The target is the histidine-containing protein, transferase.6A, or one domain of it: MKIFRKCDNMIMINLDCLETASKLVSMCEKYKDQMDMDVIYGRYVIDACSILAVTSLVGNIVKIQANCNDNSSLQSLKNDIISIGGWVPIQFKKE

The starting design is a 64-residue minibinder: SERKELIREFIREAIPVARRFEEAVKEEVEERFPDEPEIQKEIKEHLKIIEKAFIDFLMKIENS

A model of the two together, with the target as the first chain:
């Protein structure tokens, strides 16, 4: 069995308003029992399921990082966040 | 508009106040019920409901 650790795997989202932040928390709450999810902004690392903490970051572009050995659940979370305006950063490999 | 910017400033300041209230309630619950994890859990879960309702209220003000 192949286990992927995605230390650099992240999803970006612009928390442009309270509604976006509230939707992000709702999406993350769906996966609370399956994985730990953090919102990262500069030095701040907060629980993605904390509505007050996440809404305190409105006005900023943030990163969502999750660790899960179940790739299916991780992909489902990514798709949910993309559906509310998130994106996966483009990575270019120079050879 | 100036009114819309004042409302946004109010919202930005209100959320830290709510966070301090949340912290105070959690500290009081843990102090009063140190050996009652089920009571602590129940109060904390209801606090989440209140917090969501508060954010819903703020969204209403912002969209008014």
């Amino acid at each position: 069995m192949k286990i992927f650790r995605k230390c650099d795997n992240m999803i970006m989202i612009n928390l442009d308003c309270l509604e976006t932040a509230s939707k992000l928390v709702s999406m993350c709450e769906k996966y609370k029992d399956q994985m730990d999810m953090d919102v990262i902004y500069g030095r701040y690392v907060i629980d993605a399921c904390s509505i007050l903490a996440v809404t305190s970051l409105v006005g900023n572009i943030v990163k969502i990082q999750a660790n899960c050995n179940d790739n299916s659940s991780l992909q489902s979370l990514k798709n949910d966040i993309i559906s509310i305006g998130g994106w996966v950063p483009i990575q270019f490999k120079k050879e | 508009s100036e009114r819309k910017e004042l409302i946004r400033e109010f919202i930005r300041e209100a959320i830290p106040v709510a966070r301090r209230f949340e912290e105070a309630v959690k500290e009081e619950v843990e102090e009063r019920f140190p050996d009652e994890p089920e009571i602590q859990k129940e109060i904390k879960e209801h606090l989440k409901i209140i917090e969501k309702a508060f954010i819903d209220f703020l969204m209403k003000i912002e969209n008014s």

The site is mostly helical. From binder helix 1, Ile11 meets target Leu18, Ile15 meets target Thr55 and Ser56, and Ala18, Arg19 and Glu22 gather around target Leu52. From helix 2, Glu51 and Ile55 also reach Leu52, while Met59 lies against target Leu18, Glu19 and Ser22.

All structures and binding changes here are computed predictions, not measurements. Every replacement is made in the binder, starting from the best design so far, called the parent.

## Variant 1

Problem: What follows from changing isoleucine 15 to histidine and glutamate 22 to aspartate?

Solution: The pair is computed to be unfavorable. In the parent, Ile15 contacts target Thr55 and Ser56, and Glu22 contacts target Leu52. A polar ring and a shorter acid may cover these poorly, but the variant cannot be placed reliably.

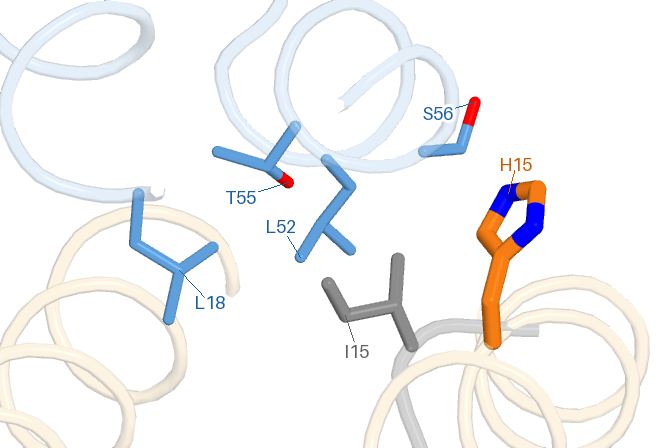
Isoleucine 15 to histidine, overlaid on the parent's pose, with the old side chain gray, the new orange, and target Leu18, Leu52, Thr55 and Ser56 blue. Only one of the repeated predictions is pictured each time, with dashes for its possible hydrogen bonds; some don't hold up in repeat predictions, and the text doesn't count them.

## Variant 2

Problem: How do alanine 18 to glutamine, lysine 48 to glutamate, leucine 58 to methionine and glutamate 62 to aspartate fare?

Solution: A much weaker binder is expected, with no dependable placement. Reversing the charge at 48 should ease repulsion from target Lys32, but glutamine may crowd target Leu52, where Ala18 fitted. Leu58 and Glu62 only grazed target Leu18.

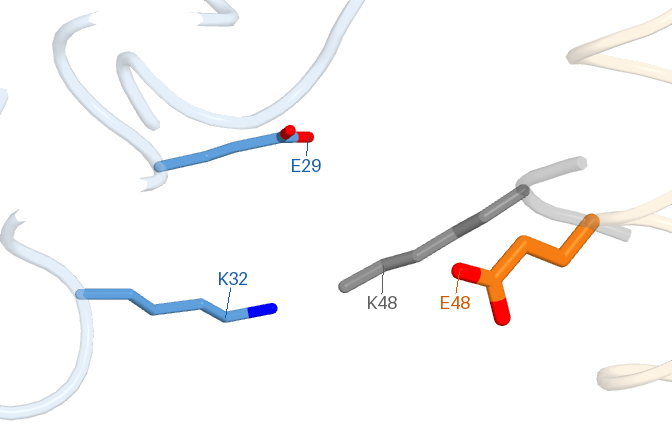
Lysine 48 to glutamate, with target Glu29 and Lys32.

## Variant 3

Problem: What about arginine 19 to methionine with glutamate 23 to glutamine?

Solution: This is computed to be favorable and becomes the parent. Met19 keeps arginine's contacts with target Leu52 and Ala53 but loses its hydrogen bond to target Ser56. An uncharged side chain may suit that nonpolar patch better. Position 23 makes no lasting contact either way, and binder Lys52 loses its packing against target Ile51.

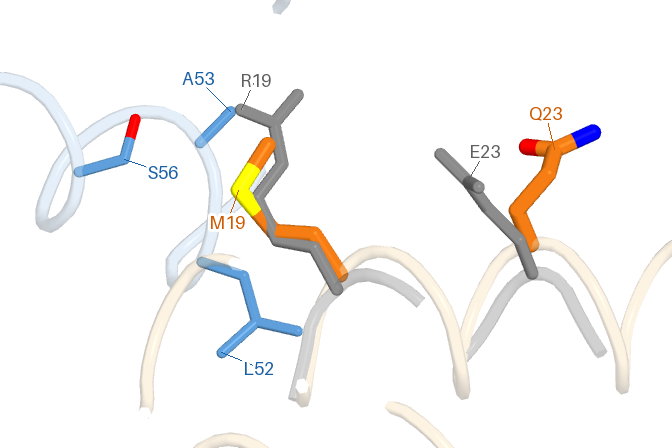
Arginine 19 to methionine and glutamate 23 to glutamine, with target Leu52, Ala53 and Ser56.

## Variant 4

Problem: What comes of proline 16 to alanine and aspartate 35 to glycine?

Solution: The variant is expected to be a stronger binder, and both replacements are kept. Neither position steadily touches the target, yet binder Met19 now reaches target Ser56, and binder Glu62 rests against target Leu18 and hydrogen-bonds to its backbone. Removing proline may regularize helix 1, though the loop glycine could also contribute.

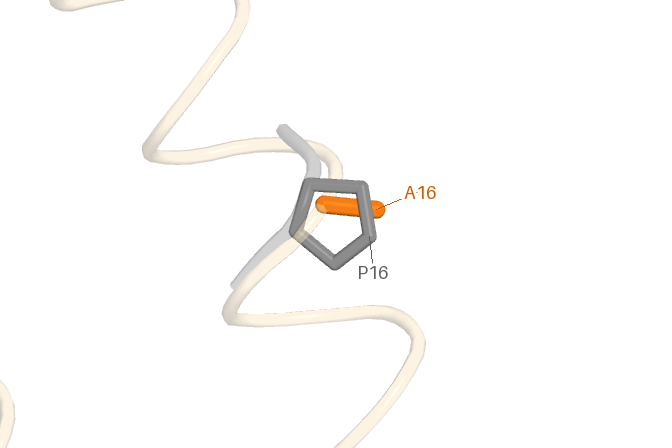
Proline 16 to alanine, with no target residue near enough to draw.

## Variant 5

Problem: How do glutamate 2 to leucine, valine 17 to alanine, histidine 46 to arginine and lysine 60 to proline fare?

Solution: Together they are computed to be favorable and are carried forward. None of these positions holds a target contact before or after, and binder Met59 loses its contact with target Ser22. The contacts do not explain the gain.

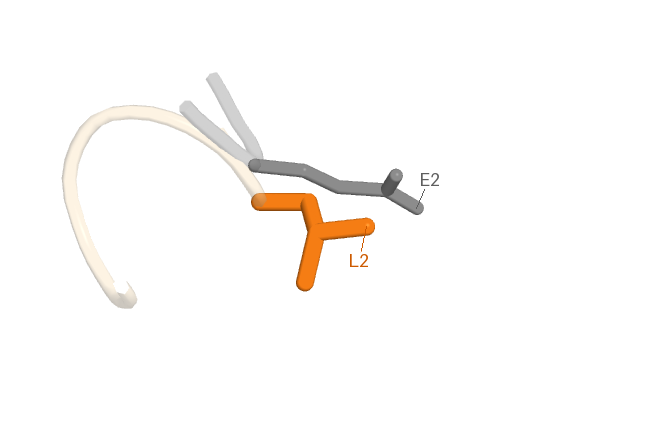
Glutamate 2 to leucine, with no target residue near enough to draw.

## Variant 6

Problem: What happens with methionine 19 to arginine and glutamate 51 to arginine?

Solution: The pair is computed to be strongly unfavorable. Both original residues lie against target Leu52. Two positive charges around that leucine may repel each other, although the variant's position is too uncertain to tell.

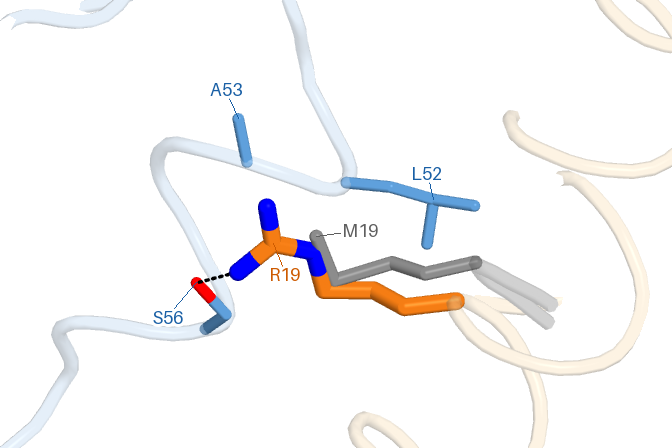
Methionine 19 to arginine, with target Leu52, Ala53 and Ser56.

## Variant 7

Problem: What about methionine 19 to tyrosine with methionine 59 to asparagine?

Solution: This is expected to be a much weaker binder. Tyr19 still covers target Leu52 and Ala53, but short, polar Asn59 only brushes target Leu18 and Glu19, where methionine packed. That lost cover is a likely cause, though tyrosine's bulk may share the blame.

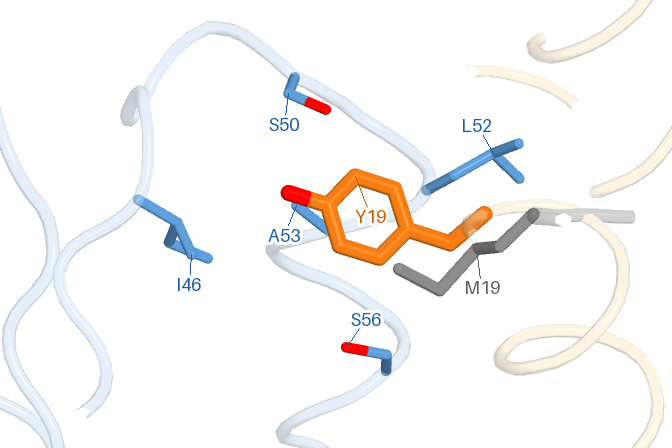
Methionine 19 to tyrosine, with target Ile46, Ser50, Leu52, Ala53 and Ser56.

## Variant 8

Problem: What follows from methionine 19 to arginine, glutamate 22 to aspartate, glutamine 23 to glutamate and valine 29 to alanine?

Solution: A weaker binder is expected. Arg19 contacts target Leu52 and Ala53 and regains the hydrogen bond to target Ser56, while Asp22 hardly reaches Leu52. Positions 23 and 29 stay off the interface. Nonpolar cover here may matter more than the restored bond.

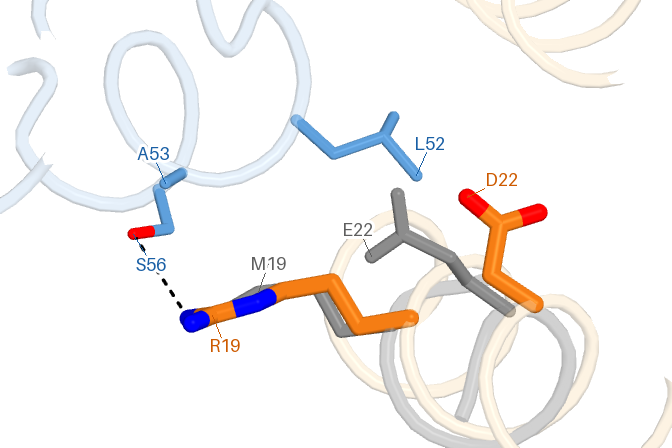
Methionine 19 to arginine and glutamate 22 to aspartate, with target Leu52, Ala53 and Ser56.

## Variant 9

Problem: How do alanine 18 to serine and isoleucine 55 to threonine fare?

Solution: They are computed to be highly unfavorable, and no trustworthy complex emerges. The parent's Ala18 touches target Leu52, and its Ile55 spans target Ile51, Leu52 and Thr55. Both replacements bring hydroxyls to a largely nonpolar patch, where burying them is probably costly.

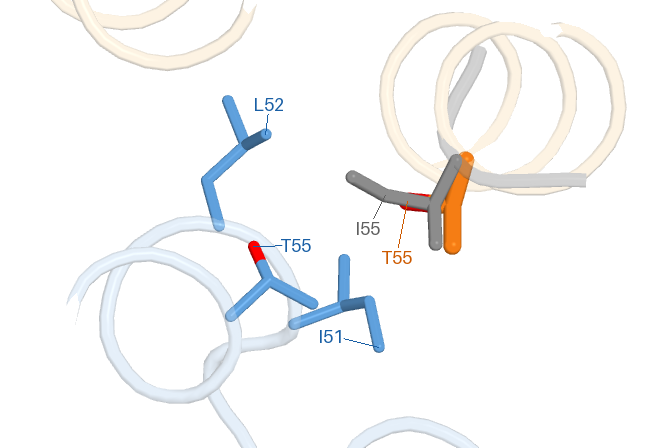
Isoleucine 55 to threonine, with target Ile51, Leu52 and Thr55.

## Variant 10

Problem: What comes of isoleucine 15 to valine, lysine 52 to aspartate, leucine 58 to tyrosine and glutamate 62 to aspartate?

Solution: Binding is expected to be far weaker, with the arrangement unresolved. Shorter side chains may cost position 15 its reach to target Thr55 and Ser56, and position 62 its hold on target Cys17 and Leu18. Binder Lys52 and Leu58 made only glancing contacts.

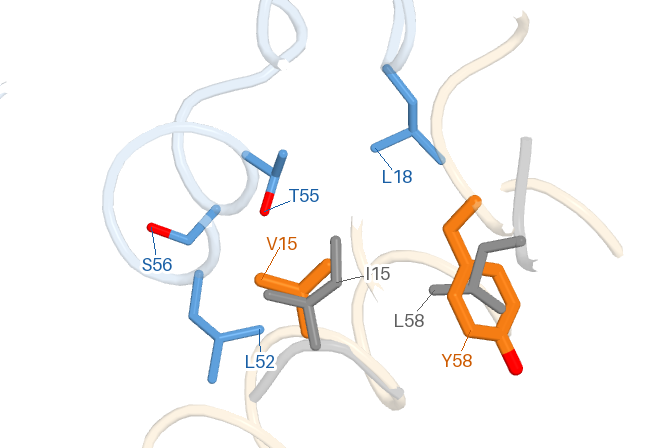
Isoleucine 15 to valine and leucine 58 to tyrosine, overlaid on the parent's pose, with target Leu18, Leu52, Thr55 and Ser56.

## Variant 11

Problem: What about methionine 19 to glutamate, glutamate 51 to valine, isoleucine 55 to valine and methionine 59 to leucine?

Solution: The set is computed to be very unfavorable. In the parent, the first three positions touch target Leu52, and Met59 touches target Leu18 and Glu19. A charge at 19 and shorter reach elsewhere could spoil both patches, but the new contacts cannot be assigned.

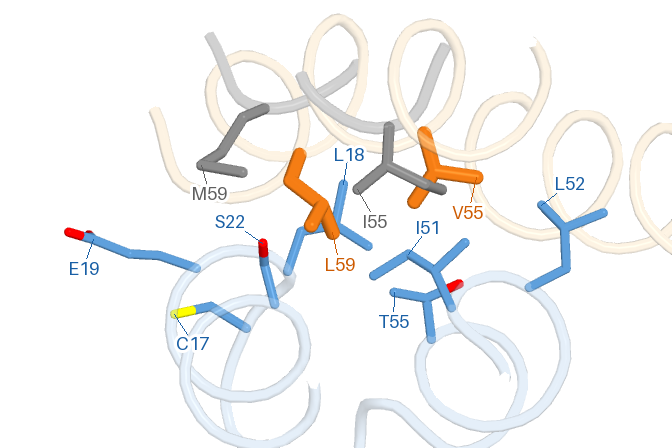
Isoleucine 55 to valine and methionine 59 to leucine, overlaid on the parent's pose, with target Leu18, Glu19, Ile51, Leu52 and Thr55.

## Variant 12

Problem: What happens with isoleucine 11 to valine and isoleucine 15 to glutamine?

Solution: The variant is expected to be a much weaker binder. Val11 still meets target Leu18, but binder Met59 no longer does. Gln15 keeps contact with target Thr55 and Ser56 and adds hydrogen bonds to Thr55's side chain and backbone. These may not repay the cost of burying an amide and loosening the cover on Leu18.

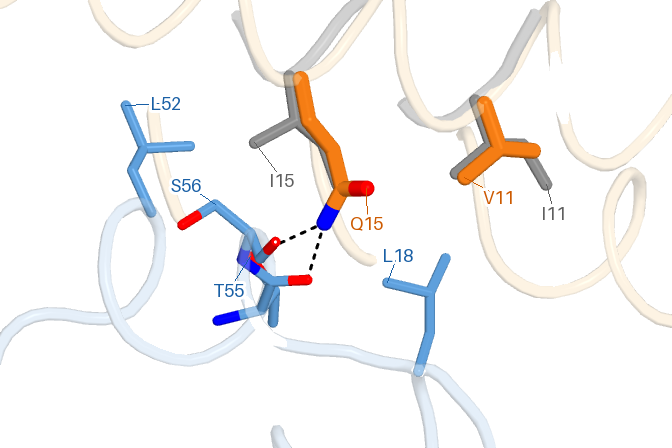
Isoleucine 15 to glutamine and isoleucine 11 to valine, with target Leu18, Leu52, Thr55 and Ser56.

## Variant 13

Problem: How do isoleucine 15 to leucine, methionine 19 to isoleucine, glutamate 51 to aspartate and leucine 58 to arginine fare?

Solution: They are computed to be strongly unfavorable, leaving the placement uncertain. The first three preserve chemistry but alter shape where the parent meets target Leu52, Ala53, Thr55 and Ser56. Poorer fit is plausible, as is a penalty for the new charge near target Leu18.

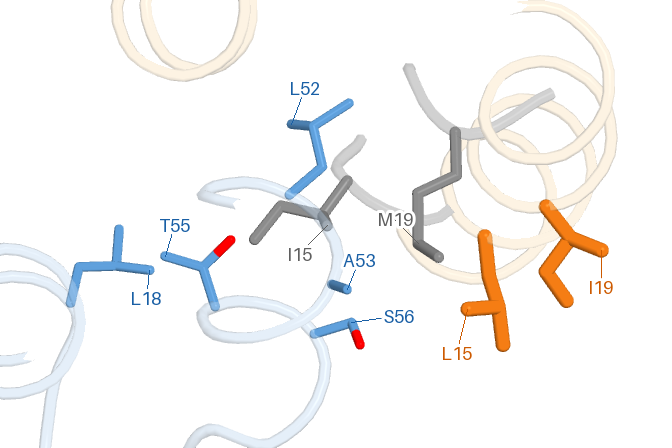
Isoleucine 15 to leucine and methionine 19 to isoleucine, overlaid on the parent's pose, with target Leu18, Leu52, Ala53, Thr55 and Ser56.

## Variant 14

Problem: What follows from alanine 18 to arginine and glutamate 62 to glutamine?

Solution: A far weaker binder is expected. Arg18 still touches target Leu52, now joined by binder Phe54. Gln62 keeps glutamate's contacts and adds a hydrogen bond to target Glu19. These contacts do not account for the loss, though a large cation may sit badly in alanine's place.

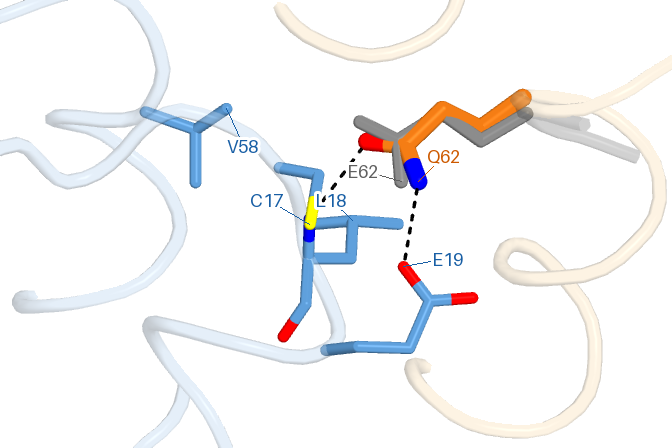
Glutamate 62 to glutamine, with target Cys17, Leu18, Glu19 and Val58.

## Variant 15

Problem: What about isoleucine 15 to valine with leucine 58 to tryptophan?

Solution: This is computed to be very unfavorable. Val15 retains target Ser56 but loses target Thr55, and Trp58, like leucine, only skims target Leu18. Binder Arg8 gains a hydrogen bond to the backbone of target Asp16. The lost packing may outweigh that bond, though tryptophan could also be responsible.

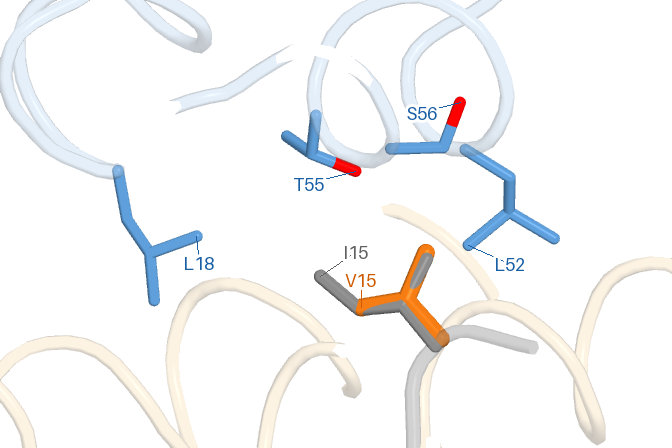
Isoleucine 15 to valine, with target Leu18, Leu52, Thr55 and Ser56.

## Variant 16

Problem: What comes of isoleucine 11 to asparagine, isoleucine 55 to valine, leucine 58 to phenylalanine and glutamate 62 to lysine?

Solution: Much weaker binding is expected, without a reliable model of the complex. The parent's Ile11, Glu62 and, marginally, Leu58 all meet target Leu18. Their replacements probably disturb that cluster, while Val55 offers less surface to target Ile51, Leu52 and Thr55.

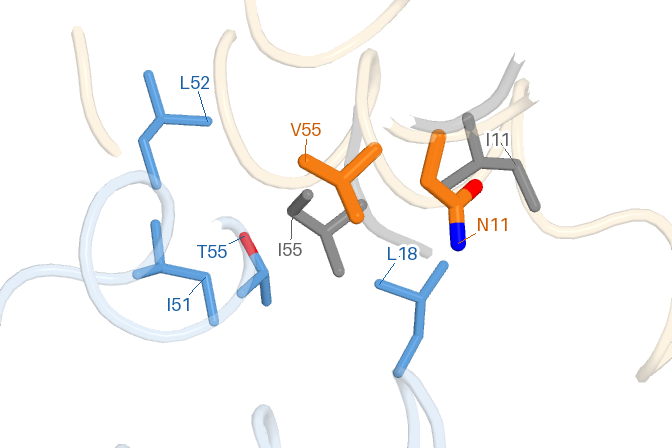
Isoleucine 55 to valine and isoleucine 11 to asparagine, overlaid on the parent's pose, with target Leu18, Ile51, Leu52 and Thr55.

## What the target wants

Variant 5, which also carries the replacements of variants 3 and 4, is the best design and is expected to bind much more strongly than the start: SLRKELIREFIREAIAAAMRFEQAVKEEVEERFPGEPEIQKEIKERLKIIEKAFIDFLMPIENS

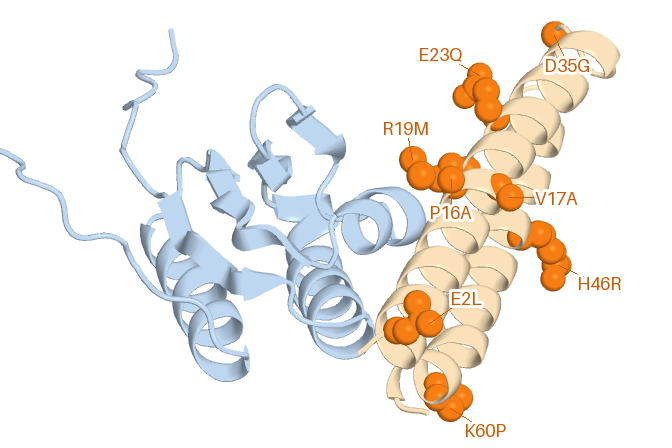
The final complex, with the target pale blue, the binder pale orange and side chains that differ from the start as orange spheres.

The predictions favor close cover of target Leu52 and Leu18. Around Leu52, the binder supplies small Ala18, flexible, nonpolar Met19, branched Ile55 and the long side chains of Glu22 and Glu51. Nearby, its Ile15 covers target Thr55 and Ser56. At Leu18, it supplies hydrophobic Ile11 and Met59, while Glu62 hydrogen-bonds to the target backbone. Positions away from the interface also matter, possibly through helix shape.

The predictions disfavor variants that shorten these contact residues or make the nonpolar ones polar or charged, even when hydrogen bonds are gained. Because every variant combines replacements, each single-position preference remains an inference.